# Tuning an antibody against a bacterial DUF2442 protein

The target, a bacterial DUF2442 domain-containing protein: MLKVKNVIANDDYTLFVELSDGRSGIFDVKPYLEKGVFTQLQDLSYFKQVKPFFCGIVWPNEQDLSADTLVHGLKQVKAA

The starting antibody Fv: VH: EVKLLESGPGLVAPSESLSITCTISGFDLEFAGISWIRQPPGKGLEWLGVIMTLGDTHFNSLFKSRLSITRDNSKSQVFLEMDSLQTDDTAMYYCAKMSYREGLKYWGQGTSVTVSS VL: EIVMTQSPKFMSTSIGDRVNITCKATQNVDDQLTWYQQKPGQSPQALIFLATKRYTGVPARFTGSGSGTDFTLTINNVKSEDLADYFCLQISDVPLTFGSGTKLEIK

The two are predicted to dock like this:
């Protein structure tokens, strides 16, 4: 099962994501910021409270994105 | 008031498929995951799987090849499909609201499914 | 998968007694442990989340304790309406797994 090992929220409403299969990259959250409960993510200090949760990532008020969703939108980052 | 209600066929012949509908009210399905759980007569609870807010699914590996979970947010409904039923699939089937912090707080009343010829 | 070992399987007690029910996990689940009550003929009802926190409306005589791998549900001052099966559930990792259950009888 694909899991998120690490997630770091950036000031530009993107996430650095590291997956259990070794993939990592940048996921753009901006397309979600106008959608229902996800509008709360527009508060940057709240957006930064994201953490891994069993099959993906979650914010404190139940906004969630699965690892599969993240991988489909992930712009992979090569080792610099 | 949060409510979940399961609706299923009641009786299924062996080797046939099961379809159960979970209808929700009192919360917006768009913002919630839904888990499916079953309880064979006189036995413990078995978690079957979950569908997440954006439609991604995760299944108990014991049932993975036979399960499908889908959602229709506009109807406030989640659907469980299970293939190739056997008599030991006889159980009460529940849907429950999945919460990151609070687990399975709200459960439906369950729907009984009997697998018999 | 994380196995939840629950004990005892059966307990017979008297009104007013104190009852302890334990769940042990094969792996660390932190505080991601919930307790449920299932009365005869009913669906499970949530009692405790995050190992120690009562859901709204749950009587104060129900308390949860523990973290990591060892968890206890305590029922103080048992009442006749506490006749039920009790289950723990871990939500730390998929698959979600329940304890095998404890049947509480009132003498």
């Amino acid at each position: 099962m694909l899991k998120v090992k690490n997630v770091i929220a950036n000031d530009d409403y993107t996430l650095f994501v590291e997956l259990s299969d070794g993939r990592s990259g940048i996921f753009d959250v901006k397309p979600y910021l106008e959608k229902g409960v996800f509008t709360q993510l527009q508060d940057l200090s709240y957006f930064k409270q994201v953490k891994p949760f069993f099959c993906g990532i979650v914010w404190p008020n139940e906004q969630d994105l699965s690892a599969d969703t993240l991988v489909h939108g992930l712009k992979q980052v090569k080792a610099a | 008031e949060v409510k979940l209600l399961e609706s299923g066929p009641g009786l299924v012949a062996p080797s046939e498929s099961l379809s159960i509908t979970c209808t929700i009210s009192g919360f917006d399905l768009e913002f919630a995951g839904i888990s499916w759980i079953r309880q064979p007569p006189g036995k413990g609870l078995e978690w079957l799987g979950v569908i997440m807010t954006l439609g991604d699914t995760h299944f108990n590996s014991l049932f993975k090849s036979r399960l499908s979970i889908t959602r229709d947010n506009s109807k406030s409904q989640v659907f469980l499909e299970m293939d190739s039923l056997q008599t030991d699939d006889t159980a009460m089937y529940y849907c429950a609201k999945m919460s990151y912090r609070e687990g399975l707080k709200y459960w439906g009343q369950g729907t009984s499914v009997t697998v018999s010829s | 998968e994380i196995v939840m070992t629950q004990s005892p399987k059966f307990m017979s007690t008297s009104i007013g007694d104190r009852v302890n029910i334990t769940c042990k996990a094969t792996q660390n689940v932190d505080d991601q442990l919930t307790w449920y009550q299932q009365k005869p003929g009913q669906s499970p009802q949530a009692l405790i989340f995050l190992a120690t926190k009562r859901y709204t409306g749950v009587p104060a005589r129900f308390t949860g304790s523990g973290s990591g791998t060892d968890f206890t549900l305590t029922i103080n001052n048992v009442k006749s309406e506490d006749l039920a099966d009790y289950f723990c559930l871990q939500i730390s990792d998929v698959p979600l797994t329940f304890g095998s259950g404890t049947k509480l009888e009132i003498k």

H: and L: mark the antibody's heavy and light chains, each numbered sequentially, and residues without a prefix belong to the target. Every structure and outcome here is computed, with no binding measurements behind it.

The site spans helices, strands and loops. CDR-H1 meets Val37, while CDR-H2 reaches Tyr32, Asp64, Ser66 and Thr69. CDR-H3 lies against Phe53, Phe54, Val58 and Glu62, and CDR-L3 covers Met1, Lys3, Phe54 and Cys55.

## 1. What does H:glycine 103 to glutamine do?

Predicted affinity is higher, and this variant becomes the parent, the design that later mutations build on. H:Gly103, in CDR-H3, has no steady contact, and glutamine only grazes Phe53. Nearby, however, H:Arg101 gains hydrogen bonds to Pro60 and Glu62, and H:Met52 reaches Phe54, although H:Met98 leaves Phe53. The benefit may be indirect, with the loss of a flexible glycine settling the loop.

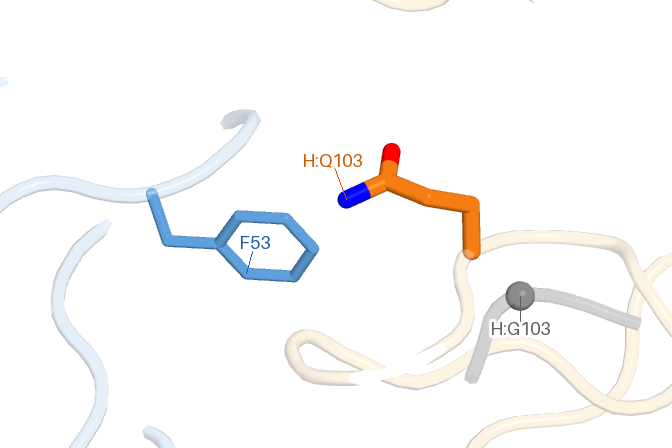
H:glycine 103 to glutamine beside Phe53, with the old side chain in gray, the new one in orange and target residues in blue. In every panel, a dashed line is a polar contact in that particular model; the text goes by what most predictions agree on, which may be fewer bonds.

## 2. How does H:tyrosine 100 to serine fare?

Predicted affinity is about the same, so the parent stays. Serine preserves this CDR-H3 position's packing against Phe53 and Val58 and its backbone hydrogen bond to Glu62, and adds a side-chain bond to Glu62. The aromatic ring appears dispensable.

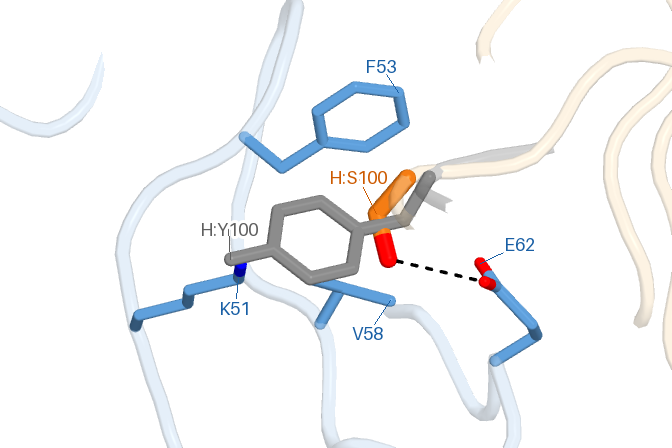
H:tyrosine 100 to serine among Lys51, Phe53, Val58 and Glu62.

## 3. What about H:serine 99 to aspartate?

By the model, this variant is less likely to bind, and it is dropped. The CDR-H3 serine merely brushes Phe53 and Glu62. Aspartate puts a negative charge beside Glu62, and H:Arg101 loses its backbone bond to that residue. Repulsion plausibly disturbs the loop.

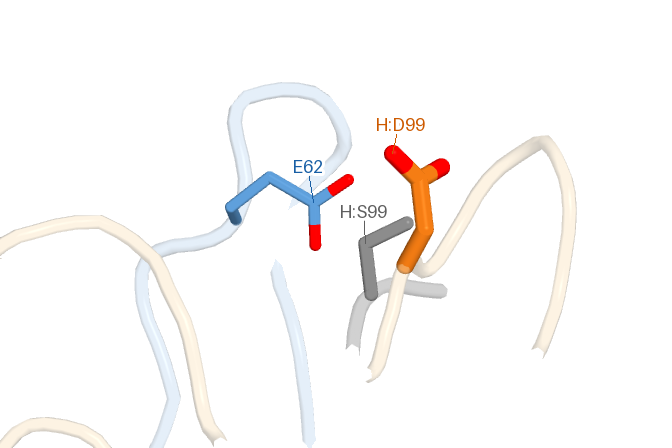
H:serine 99 to aspartate next to Glu62.

## 4. What follows from H:aspartate 56 to proline with H:arginine 101 to leucine?

Predicted affinity falls, and neither is kept. In CDR-H2, proline gives up the aspartate's hydrogen bonds to Ser66 and Thr69, only skimming Ser66 and Asp68. Leucine retains the backbone bond to Glu62 but replaces arginine's hydrogen bond to the Pro60 backbone with packing. Either polar loss could matter.

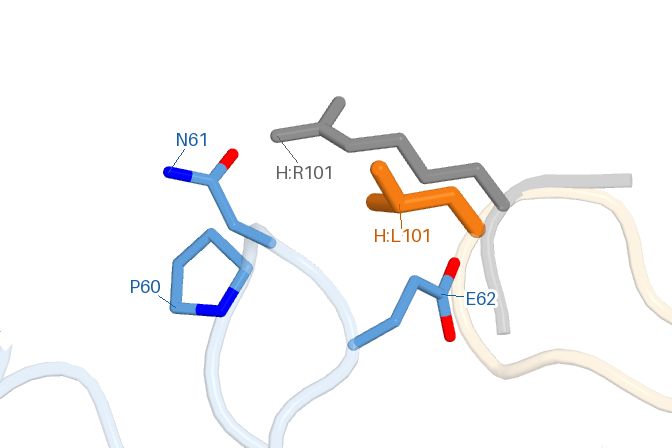
H:arginine 101 to leucine near Pro60, Asn61 and Glu62.

## 5. How does the model take L:leucine 96 to alanine?

It finds the variant more likely to bind, making this the new parent. Both side chains touch Phe54 from CDR-L3, but the neighbors rearrange. Framework residue H:Trp47 now meets Phe54 in place of H:Val50 and H:Met52, and the methionine picks up Cys55 and Ser66. The smaller residue may let Phe54 sit more comfortably between the chains.

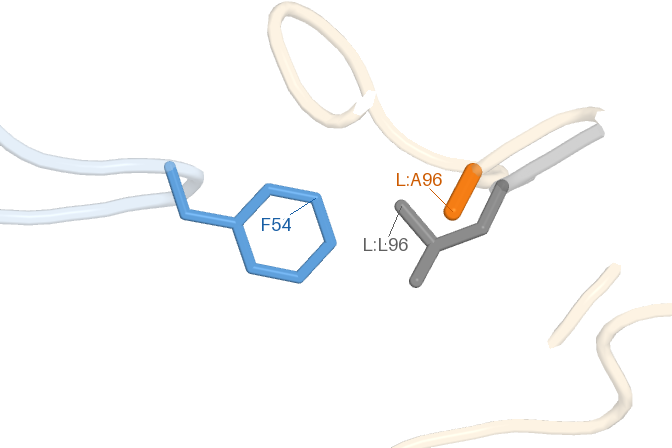
L:leucine 96 to alanine against Phe54.

## 6. What comes of H:glutamate 30 to aspartate with H:serine 99 to phenylalanine?

The pair has lower predicted affinity and is set aside. Shortening the CDR-H1 glutamate takes away most of its contact with Val37. Phenylalanine presses on Glu62, which serine only brushed, and a nonpolar ring is a poor partner for a carboxylate. The two effects cannot be separated.

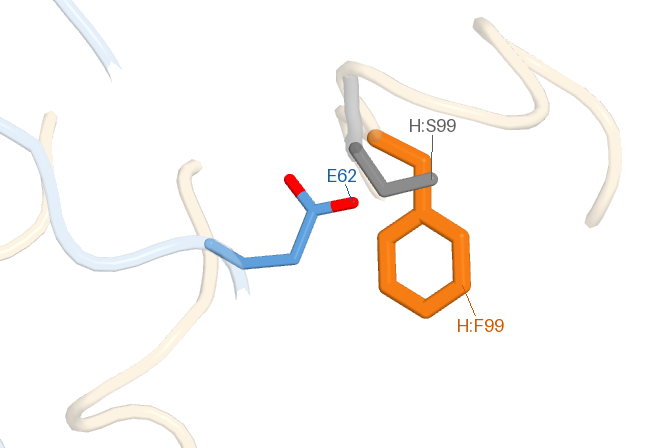
H:serine 99 to phenylalanine beside Glu62.

## 7. Does L:serine 92 to glutamate matter?

Predicted affinity holds roughly level, and the serine stays. Glutamate keeps this CDR-L3 position's backbone hydrogen bond to Lys3 and adds a salt bridge. That may be worth little because L:Asp93 already pairs with the same lysine.

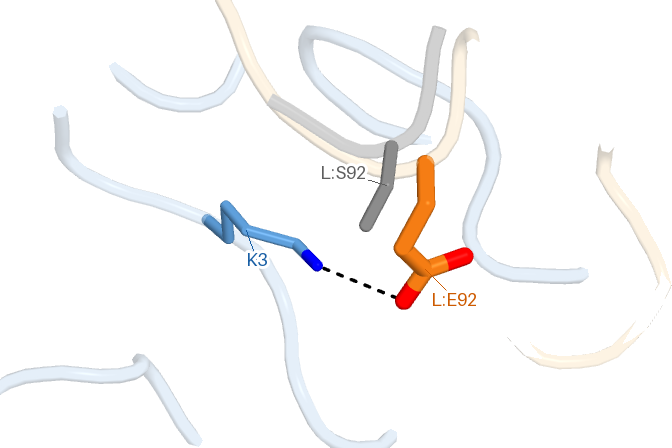
L:serine 92 to glutamate beside Lys3.

## 8. How about H:leucine 54 to glycine with H:tyrosine 100 to tryptophan?

The model rates this variant less likely to bind, so the parent stands. Glycine abandons the CDR-H2 leucine's packing against Tyr32 and Phe38, and H:Met52 loses Ser66. Tryptophan adds Lys51 and Pro60 to the tyrosine's contacts. Uncovering the aromatic patch is a plausible cost, though the larger ring could also contribute.

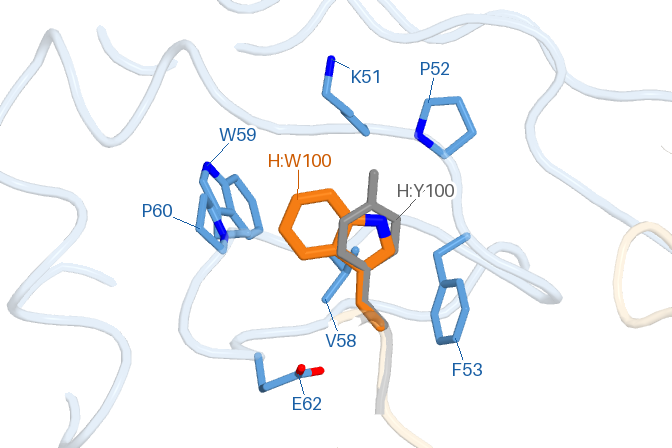
H:tyrosine 100 to tryptophan among Lys51, Phe53, Val58, Pro60 and Glu62.

## 9. Where do H:leucine 54 to tyrosine and H:serine 99 to methionine lead?

Predicted affinity is far lower, and both are discarded. Tyrosine retains Tyr32 and Phe38, adding Leu65 and a backbone bond to Asp64. Methionine, like serine, hardly engages Phe53 or Glu62. Elsewhere, H:Met52 loses Ser66 and H:Arg101 loses its backbone bond to Glu62. Crowding is possible at either site, but the contacts don't explain so large a drop.

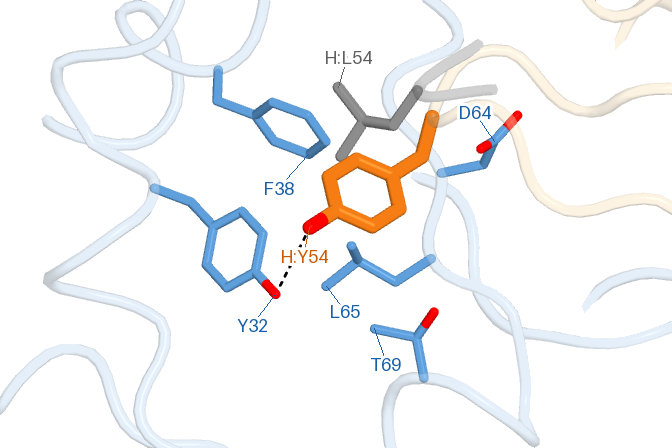
H:leucine 54 to tyrosine near Tyr32, Phe38, Asp64 and Leu65.

## 10. What happens with H:tyrosine 100 to aspartate?

Predicted affinity is lower, so the parent is unchanged. Aspartate keeps the contacts with Phe53, Val58 and Glu62 and even forms a salt bridge with Lys51. Since serine is tolerated here, small size is an unlikely culprit. More probably, a negative charge sits badly beside Glu62 and the hydrophobic residues.

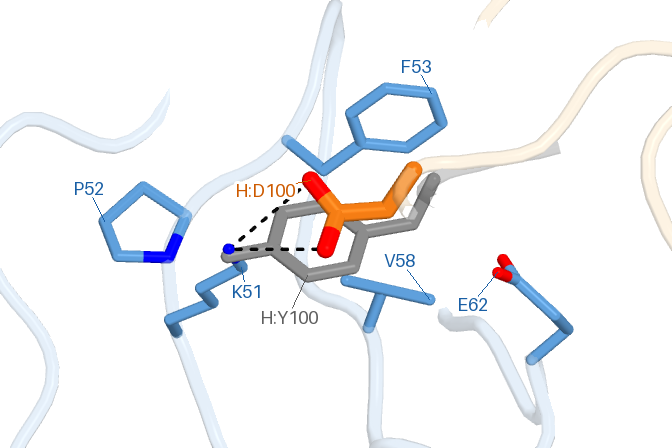
H:tyrosine 100 to aspartate among Lys51, Phe53, Val58 and Glu62.

## 11. What do H:threonine 53 to isoleucine and H:tyrosine 100 to serine do together?

Predicted affinity is far higher, and both enter the parent. In CDR-H2, isoleucine sacrifices threonine's side-chain hydrogen bond to Asp64, keeps the backbone one, and extends its packing to Phe38 and Gln63. H:Ser100 bonds to Glu62 through its side chain, now joined by H:Ser99. The serine mutation alone changed little in an earlier parent, which points to isoleucine's hydrophobic packing, although the two may cooperate.

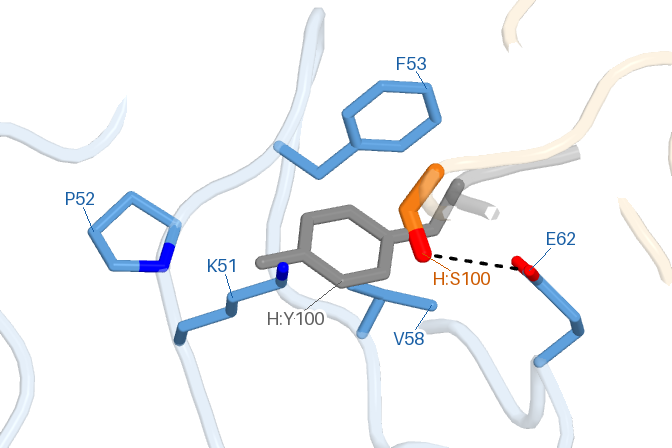
H:tyrosine 100 to serine near Lys51, Phe53, Val58 and Glu62.

## 12. How do H:phenylalanine 31 to isoleucine and L:valine 94 to alanine fare?

This variant is more likely to bind, by the model, and takes over as parent. In CDR-H1, isoleucine keeps the ring's contact with Val37 and also reaches Glu62 and Gln63. In CDR-L3, alanine holds on to Met1 and Phe54 but lets go of Cys55. H:Met52 also leaves Cys55, while H:Trp47 gains Met1. Smaller side chains may allow a closer fit, but neither can be credited alone.

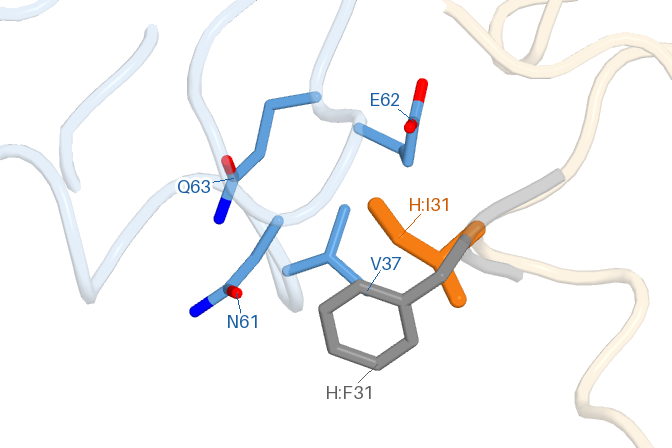
H:phenylalanine 31 to isoleucine near Val37, Glu62 and Gln63.

## 13. What about H:aspartate 56 to proline with L:serine 92 to glycine?

Predicted affinity is essentially unchanged, and the parent stays. Proline rests against Ser66 without the aspartate's hydrogen bonds, though H:His58 now supplies one to Ser66. Glycine keeps only the backbone bond to Lys3, and L:Asp93 loses its salt bridge there. These polar contacts seem replaceable, which hints that the arginine mutation was the costlier one in variant 4.

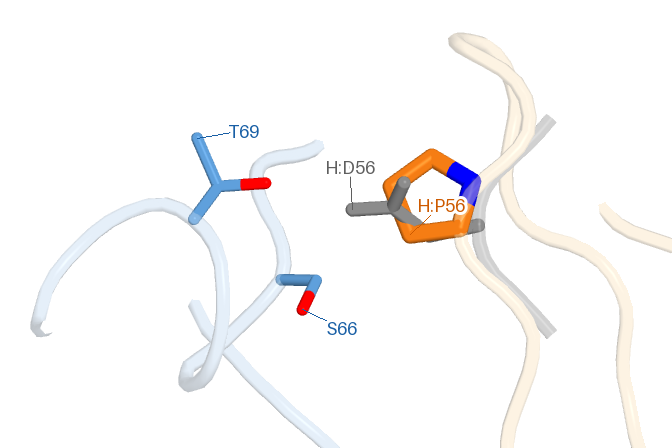
H:aspartate 56 to proline beside Ser66 and Thr69.

## 14. What results from H:aspartate 56 to tyrosine with H:methionine 98 to tryptophan?

Predicted affinity drops, and neither carries forward. Tyrosine trades the hydrogen bonds to Ser66 and Thr69 for one to Asp68. In CDR-H3, tryptophan covers Phe53 and Phe54 as methionine did. H:His58 gains Phe54, but H:Ile31 loses Glu62 and Gln63, and H:Trp47 loses Met1. The added bulk may shift the antibody on its site.

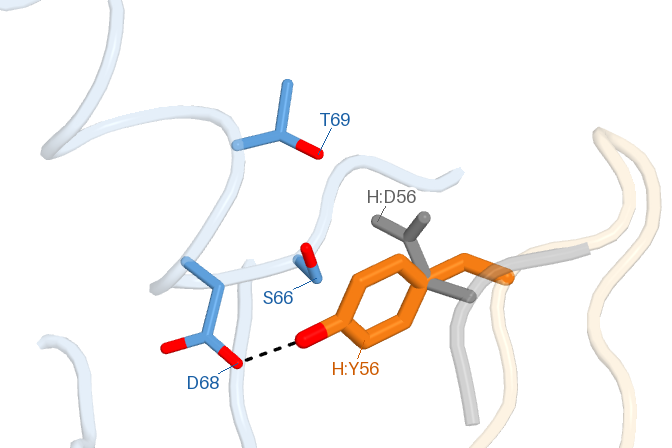
H:aspartate 56 to tyrosine near Ser66, Asp68 and Thr69.

## 15. What does L:aspartate 93 to glutamate change?

The model finds it about as likely to bind, and the aspartate remains. The longer side chain loses the salt bridge and only grazes Lys3 and Phe54, while H:Val50 regains Phe54. Again, charge pairing with Lys3 seems to count for little.

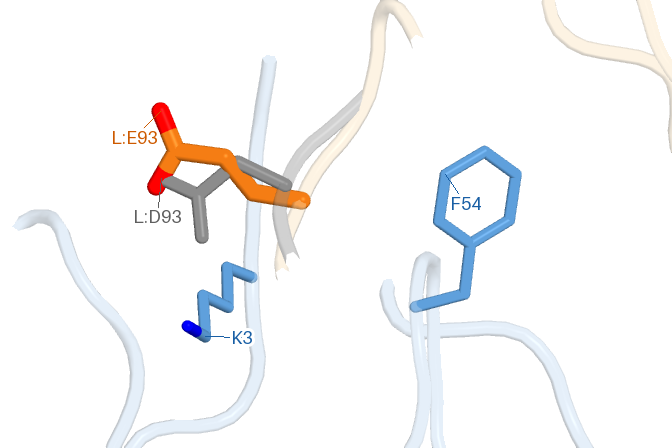
L:aspartate 93 to glutamate near Lys3 and Phe54.

## What does this target want from a binder?

The best design is variant 12: VH: EVKLLESGPGLVAPSESLSITCTISGFDLEIAGISWIRQPPGKGLEWLGVIMILGDTHFNSLFKSRLSITRDNSKSQVFLEMDSLQTDDTAMYYCAKMSSREQLKYWGQGTSVTVSS VL: EIVMTQSPKFMSTSIGDRVNITCKATQNVDDQLTWYQQKPGQSPQALIFLATKRYTGVPARFTGSGSGTDFTLTINNVKSEDLADYFCLQISDAPATFGSGTKLEIK

It carries H:Ile31, H:Ile53, H:Ser100, H:Gln103, L:Ala94 and L:Ala96. Its predicted affinity is far higher than the starting antibody's, and its interface is modelled with confidence.

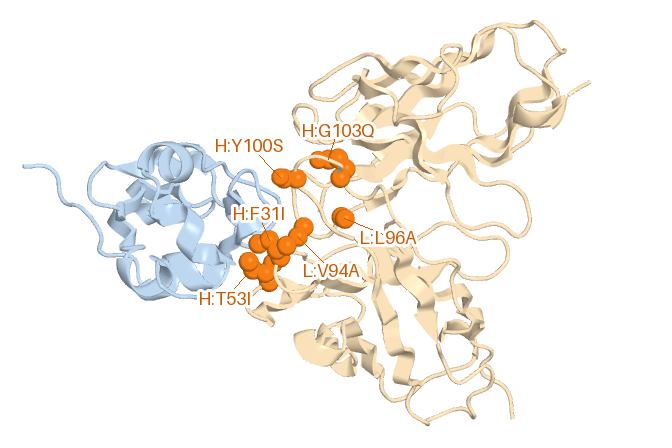
The final complex, with the target in pale blue, the antibody in pale orange and the mutated side chains as orange spheres.

The predictions favor medium aliphatic side chains over Tyr32, Val37 and Phe38, supplied by H:Ile31, H:Ile53 and H:Leu54. Around Phe53 and Phe54, they favor H:Met98 and H:Trp47, with small residues at L:94 and L:96. Glu62 and Pro60 suit the hydrogen bonding of H:Ser99, H:Ser100 and H:Arg101, in a loop that does better with glutamine than glycine at H:103. The polar contacts of H:Asp56, L:Ser92 and L:Asp93 look more negotiable.

The clearest thing to avoid is negative charge at H:99 or H:100, beside Glu62. Every variant that introduces an aromatic ring also has lower predicted affinity, though always with another mutation alongside. Extra salt bridges bring no predicted gain here, and a close fit appears to matter more.